# Mutating a minibinder against a C_GCAxxG_C_C family protein

The target was a C_GCAxxG_C_C family protein, or possibly one domain of it. The binding site consisted mostly of loops, with some helical residues, and mixed hydrophobic and charged side chains.

Target sequence: MEREKIIDDVRIKAGGCFQRGEFYCSEAVIHTLNEFLGWPYDRSIVRLAAGFPVGIGRSGCVCGAISGGVMALGIVYGRDPGNAMNSGMFQVAAELHDHIKKLYKSTCCRVITKDLVFDSPERKAHCVKITGEVAAWLADKFLDDEALKGKIHPVER

Starting minibinder, 63 residues: QSAEERLFRQMGLDEPARAYVRARLAAAGITDPDDETYEEEGWRLAMEYMEENEGPERFFAAI

Predicted structure:
């Protein structure tokens, strides 16, 4: 399966799950990447992401898609209690943060959507795009990791 | 365009919601609409108002 199609399927799945109201932004990202990694965790893992939407319980920062993405990094690169930090965990988390900031000029829901009416289809569509982008960016990172080759699974639309 | 006007437009606030936000910012001593703190605290107050006045079901369907 072509790499670009695999990544696009992840983007569409995460954005779509949020767009349809099945999940909020953070939940859509963690759910989609749990699938992409072959369901290493029970689907109920999304419960851990429930407080992040609209910038941590509607506080305006940080974007829940980013928070869900950082949780997804933990699926793969998290450490067992007492062990040393996995090499590169902070670097990849910071790269995700900086990627979104570069594209949208901020990582805060309040600032990213400042020119949109918050309760509008246009705002939702913008956040759907961000949610898909976070998931896609992480899928691309996971595809580059040789240690993950046997663990990657195409997602179902 | 002032920070206050940007906030009120972004949140789609009617006059009761605007009054709620202004009163609470004033009570907190946050009276300069061009202050970055104004936008941050105004956002939180506007979201709080919307959740309380629309009820949780409608509010969560919108976000």
């Amino acid at each position: 399966m072509e790499r670009e199609k695999i990544i696009d399927d992840v983007r569409i799945k995460a954005g779509g799950c949020f767009q349809r109201g099945e999940f909020y932004c953070s939940e859509a990202v963690i759910h989609t990447l749990n699938e992409f990694l072959g369901w290493p965790y029970d689907r109920s893992i999304v419960r851990l992401a429930a407080g992040f939407p609209v910038g941590i319980g509607r506080s305006g920062c940080v974007c829940g898609a980013i928070s869900g993405g950082v949780m997804a990094l933990g699926i793969v690169y998290g450490r067992d209690p007492g062990n040393a930090m996995n090499s590169g965990m902070f670097q990849v988390a910071a790269e995700l943060h900086d990627h979104i900031k570069k594209l949208y000029k901020s990582t805060c829901c309040r600032v990213i959507t400042k020119d949109l009416v918050f309760d509008s289809p246009e705002r939702k569509a913008h956040c759907v795009k961000i949610t898909g982008e976070v998931a896609a960016w992480l899928a691309d990172k996971f595809l580059d990791d040789e240690a993950l080759k046997g663990k990657i699974h195409p997602v179902e639309r | 365009q002032s920070a206050e006007e940007r906030l009120f437009r972004q949140m789609g606030l009617d006059e009761p919601a605007r009054a709620y936000v202004r009163a609470r910012l004033a009570a907190a001593g946050i009276t300069d609409p061009d202050d970055e703190t104004y936008e941050e605290e105004g956002w939180r107050l506007a979201m709080e108002y919307m959740e309380e006045n629309e009820g949780p079901e409608r509010f969560f369907a919108a976000i």

The site included target Y24, V54, R58, S59 and G60, along with much of the stretch from R110 to K124. The binder faced it with helices 1, 3 and 4 and its C-terminal end. All structures and binding outcomes here were computed, and none was measured.

Each step mutated the best design so far, called the reference. Mutations are always in the binder, and target residues are labelled as such.

## 1. Positions 40 and 59

E to Q at position 40 and F to L at position 59 together caused a large predicted loss. E40, in helix 3, had only grazed target R110, while F59, in helix 4, had rested against target R58. Leucine lacks a flat ring to lay against arginine, which may have mattered, but the variant could not be placed reliably and neither mutation was isolated.

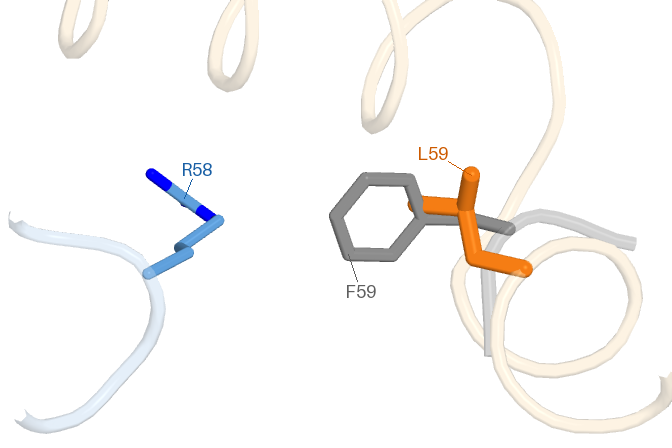
F to L at position 59 beside target R58, overlaid on the reference pose, with the old side chain gray, the new one orange and the target residue blue. These views use one predicted model apiece and draw its polar contacts as dashes; the description keeps to bonds found in a majority of the models.

## 2. Positions 59 and 63

With F to N at position 59 and I to V at position 63, predicted affinity fell steeply. F59 had leaned on target R58, and the terminal I63 on target Y24 and V54. No dependable pose emerged. Both mutations removed hydrophobic surface, a plausible cause, though their shares could not be separated.

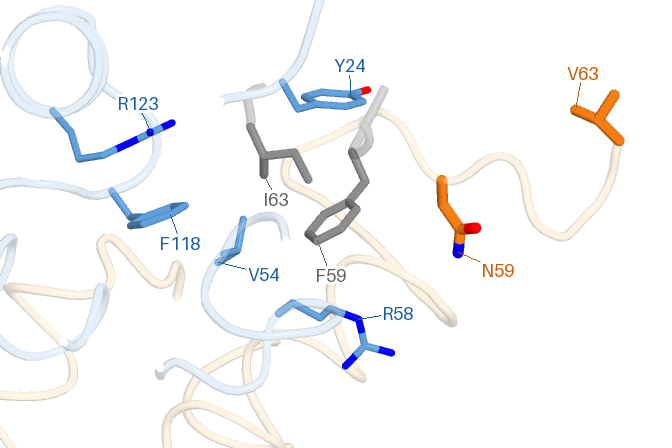
F to N at position 59 and I to V at position 63, overlaid on the reference pose near target Y24, V54 and R58.

## 3. Position 48

E to W at position 48 left predicted affinity about the same. The helix 3 glutamate had scarcely reached target R58, whereas tryptophan lay against it, and binder M11 picked up target F118. The extra contact brought no clear benefit, so the mutation was dropped.

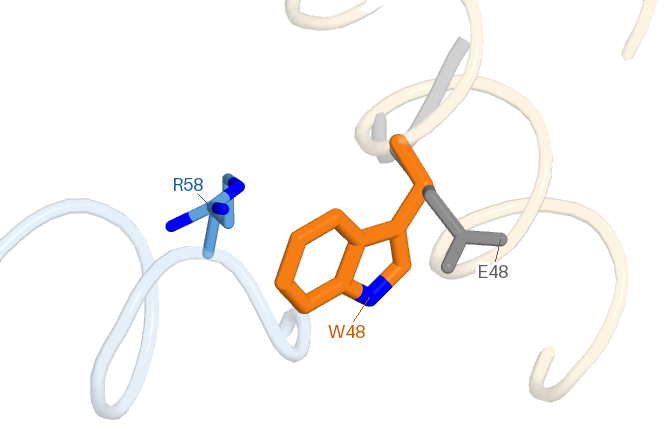
E to W at position 48, with target R58.

## 4. Position 51

E to D at position 51 made a much poorer predicted binder. E51, in helix 3, had formed a salt bridge with target R58. Aspartate keeps the charge but is one methylene shorter, so reach may have mattered, although there was no trustworthy pose to check.

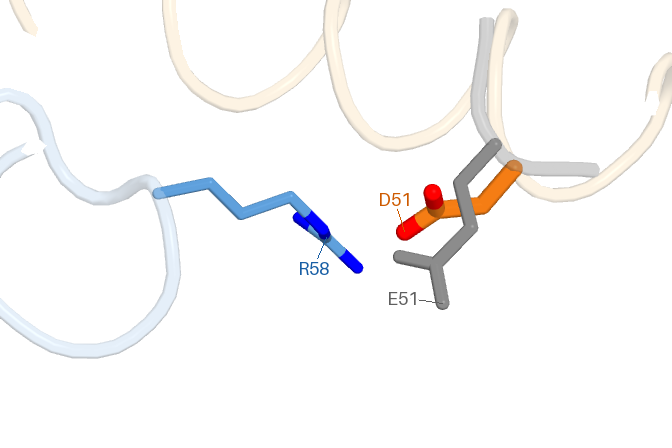
E to D at position 51, overlaid on the reference pose beside target R58.

## 5. Position 39

E to Y at position 39 brought no real change in predicted binding. E39, in helix 3, had just brushed target R110. Tyrosine packed against that arginine and hydrogen-bonded to its backbone, and binder E40 also settled against it. The contacts did not explain the flat result, and the starting design remained the reference.

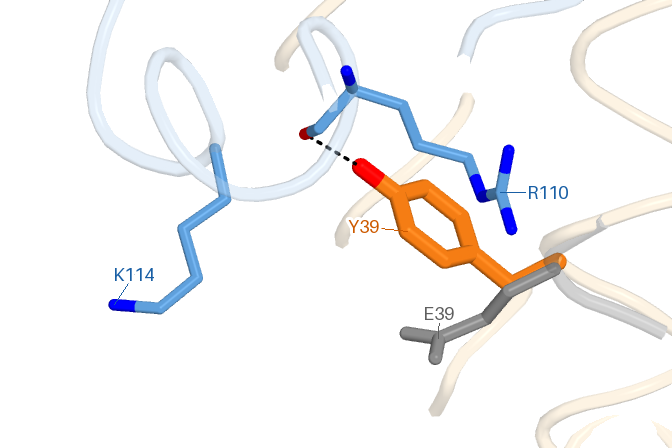
E to Y at position 39, with target R110 and K114.

## 6. Positions 62 and 63

A to L at position 62 and I to F at position 63 gave a predicted gain, and both were carried forward. L62, in helix 4, kept alanine's backbone hydrogen bond to target R123 and added packing against target F118 and D119. F63 retained target Y24 and V54 and also reached target P53 and F118. Binder F60 lost its backbone hydrogen bond to target Y24. Together, the larger side chains probably covered this hydrophobic patch more fully.

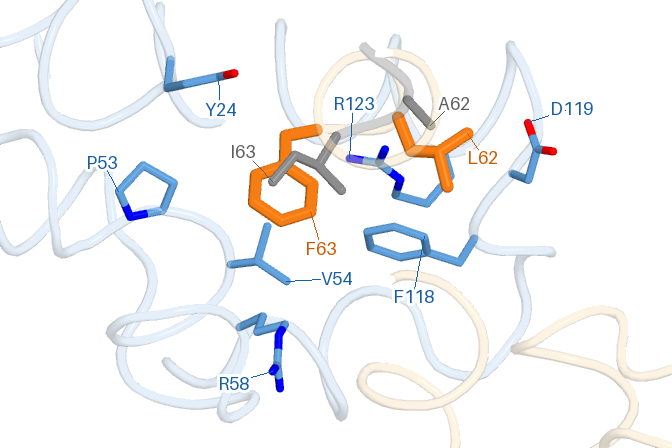
A to L at position 62 and I to F at position 63, with target Y24, P53, V54, F118, D119 and R123.

## 7. Position 51

On the new reference, E to D at position 51 was predicted to bind far worse. Aspartate still made the salt bridge with target R58, and binder F63 gained target F18. However, binder E40 lost a salt bridge with target R110, and binder L62 its backbone bond to target R123. Holding the bridge with a shorter side chain may have shifted the binder.

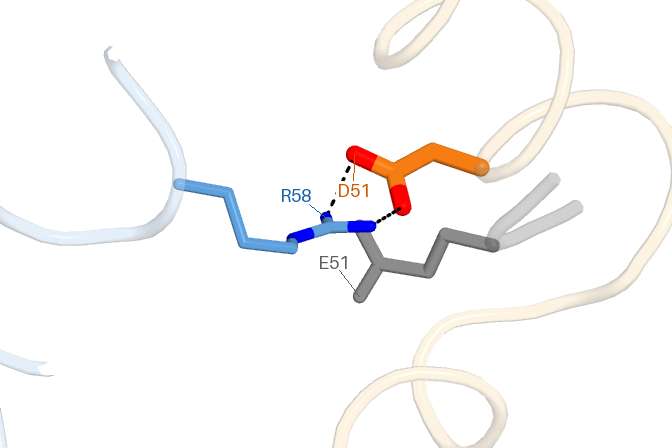
E to D at position 51, with target R58.

## 8. Positions 39 and 48

After E to L at position 39 and E to D at position 48, predicted affinity rose, making this the reference. Position 39 still only skimmed target R110, but D48 turned a marginal contact with target R58 into a salt bridge. Binder F63 also met target R58, while binder E40 lost its bridge to target R110. A second acid beside target R58 was a plausible explanation, but neither mutation was tested alone.

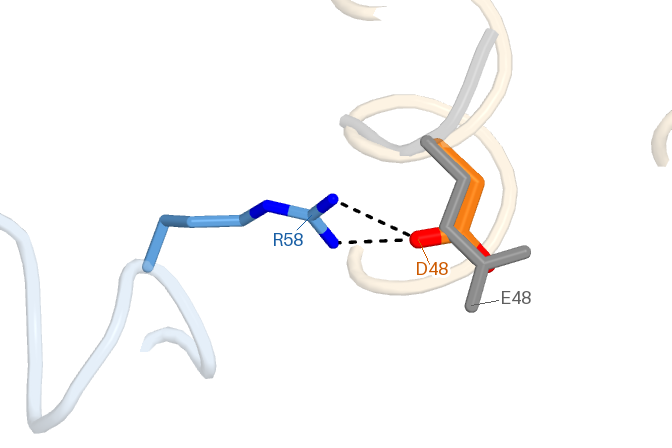
E to D at position 48, with target R58.

## 9. Position 31

T to V at position 31 made little difference to predicted affinity and was not kept. This loop position had no lasting target contact with either residue, so exchanging a hydroxyl for a methyl presumably left the interface undisturbed.

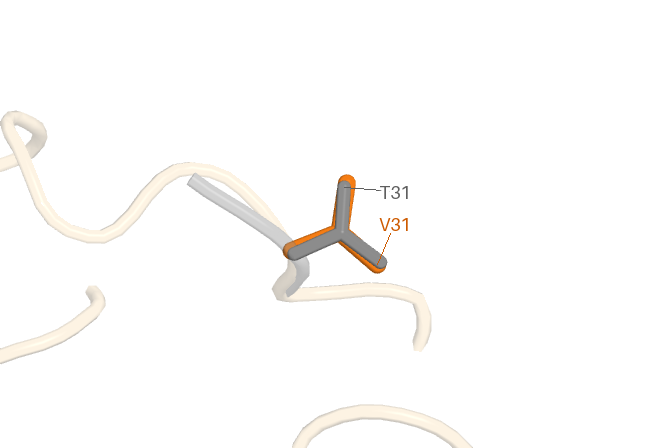
T to V at position 31, with no target residue near enough to draw.

## 10. Positions 39 and 59

L to Y at position 39 with F to Q at position 59 produced a large predicted loss. Y39 engaged target R110 as in step 5, but Q59 gave up the contact with target R58. The bridges from binder E36 to target R110 and binder D48 to target R58 disappeared, as did binder W43's packing against target V54.

New contacts, including a salt bridge from the binder's own R58 to target D119, did not compensate. Tyrosine had been tolerated earlier, making the missing F59 ring the likelier cause, though this was unproven.

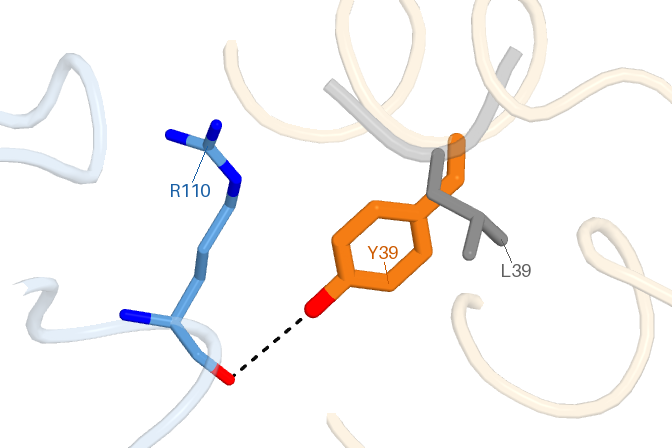
L to Y at position 39, with target R110.

## 11. Positions 36 and 40

E to W at position 36 and E to H at position 40 yielded a poorer predicted binder. E36, in helix 3, had formed a salt bridge with target R110, whereas tryptophan found no stable partner. Position 40 traded a faint contact with target R110 for one with target S59. Binder M50 gained target F118, and binder W43 lost target V54. Removing two acids near an arginine probably cost electrostatic attraction.

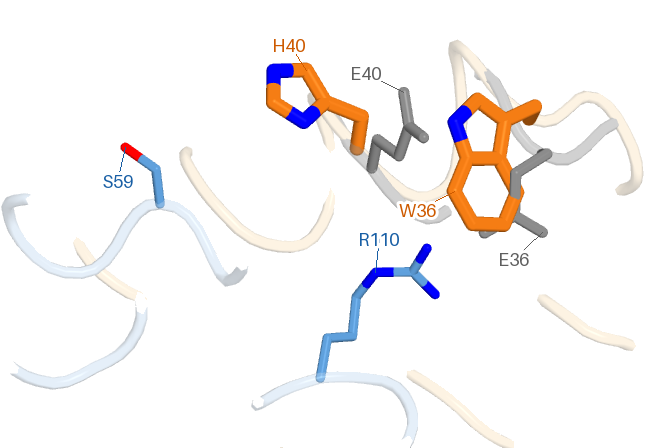
E to W at position 36 and E to H at position 40, with target S59 and R110.

## 12. Position 51

With E to R at position 51, predicted affinity fell sharply. The salt bridge to target R58 vanished and R51 made no consistent contact, although binder R58 paired with target D119. The reversed charge likely replaced attraction with repulsion.

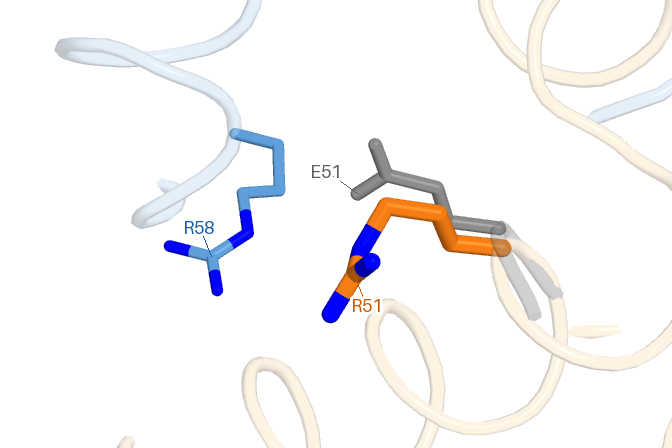
E to R at position 51, with target R58.

## 13. Position 63

F to R at position 63 was predicted to bind much worse. The ring had nestled against target Y24, V54, R58 and F118. Arginine held none of these, and binder L62 lost its backbone bond to target R123. A positive side chain seemed ill suited to a hydrophobic patch already bordered by arginine.

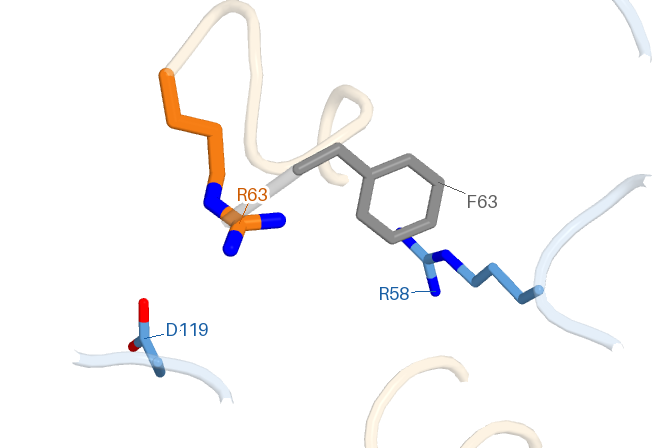
F to R at position 63 near target R58 and D119, with the old binder overlaid on the new pose.

## 14. Position 15

E to D at position 15 left predicted binding essentially unchanged, and the reference stood. Neither acid at this helix 2 position maintained contact with the target, which may be why a shortening that was costly at position 51 was tolerated here.

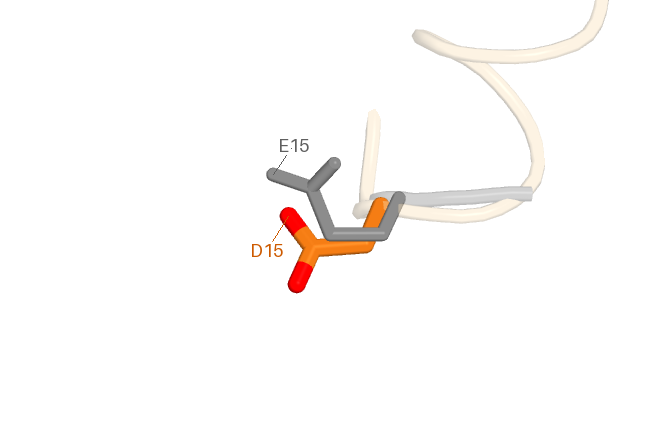
E to D at position 15, with no target residue near enough to draw.

## 15. Position 60

F to Y at position 60 made a better predicted binder and became the reference. F60, in helix 4, had hardly touched target Y24, whereas Y60 restored the backbone hydrogen bond lost in step 6. Since that bond used the backbone, the added hydroxyl may have helped indirectly, by adjusting how the helix sat.

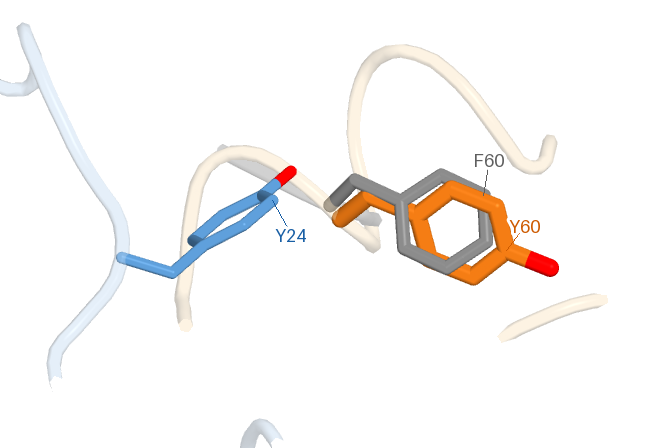
F to Y at position 60, with target Y24.

## 16. Position 43

W to E at position 43 led to a large predicted loss. From helix 3, tryptophan had spanned target V54, S59, G60, R110 and F118 and hydrogen-bonded to the backbone of target R58. The variant had no reliable pose. Glutamate offers neither the indole's broad surface nor its NH donor, which probably explained the loss.

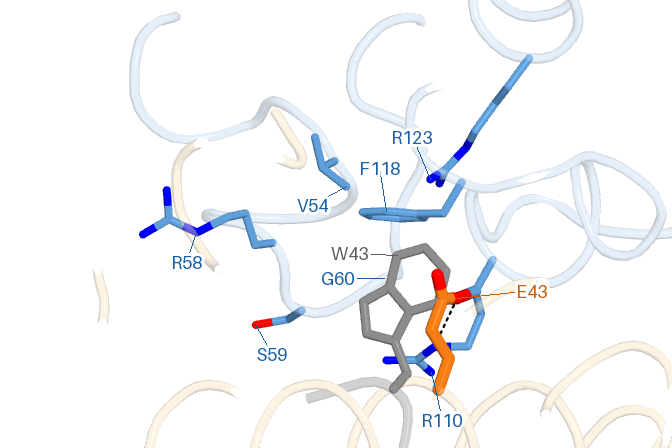
W to E at position 43, with target V54, R58, S59, G60, R110 and F118.

## 17. Positions 44 and 51

R to K at position 44 and E to Q at position 51 lowered predicted affinity. In helix 3, R44 had lightly touched target R58 and S59, and lysine packed against the serine. Q51 replaced the salt bridge to target R58 with a hydrogen bond. Keeping glutamate's length without its charge may explain a milder loss than with aspartate or arginine, though lysine's contribution was unknown.

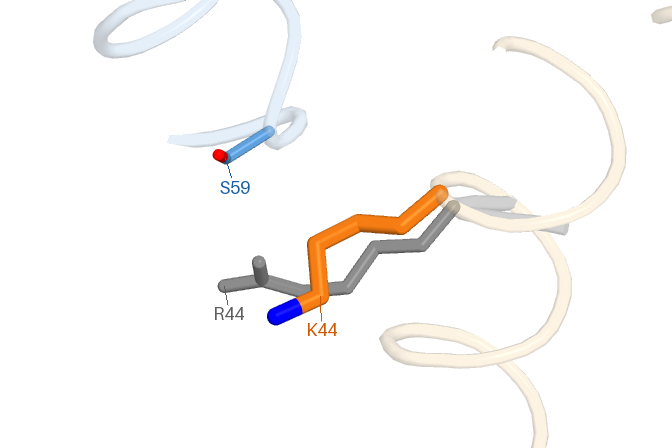
R to K at position 44, with target S59.

## The final design and what the target wants

The best design came from step 15 and was predicted to bind far better than the start. It carried E to L at position 39, E to D at position 48, F to Y at position 60, A to L at position 62 and I to F at position 63.

Final sequence: QSAEERLFRQMGLDEPARAYVRARLAAAGITDPDDETYLEEGWRLAMDYMEENEGPERFYALF

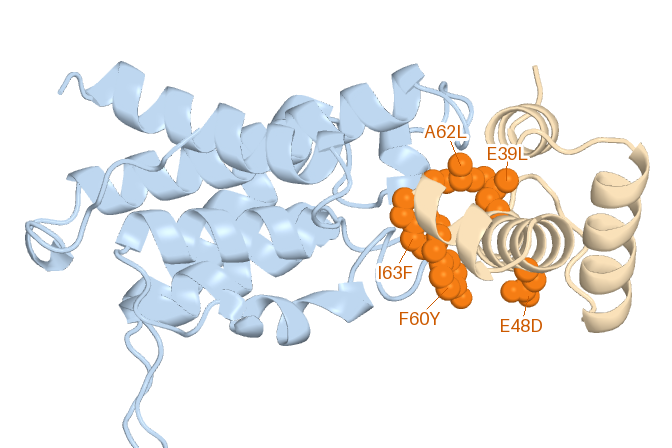
The final complex, with the target pale blue, the binder pale orange and side chains that differ from the start as orange spheres.

The predictions favored bulky hydrophobic residues over target Y24, V54 and F118: tryptophan at binder position 43, leucine at 62 and phenylalanine at 63, with tyrosine at 60. Around target R58, they favored a full-length glutamate at 51 and, on evidence from paired mutations, phenylalanine at 59 and aspartate at 48. An acid at 36 appeared to suit target R110. Binder Q10 hydrogen-bonded to target R110, T113 and F118, and binder R6 bridged to target D115, but neither was varied.

The predictions disfavored glutamate at 43, arginine at 63, shortening or reversing the acid at 51, and every variant that lacked the ring at 59. Adding aromatic contacts at 39 or 48, or making conservative changes away from the interface, offered no predicted gain.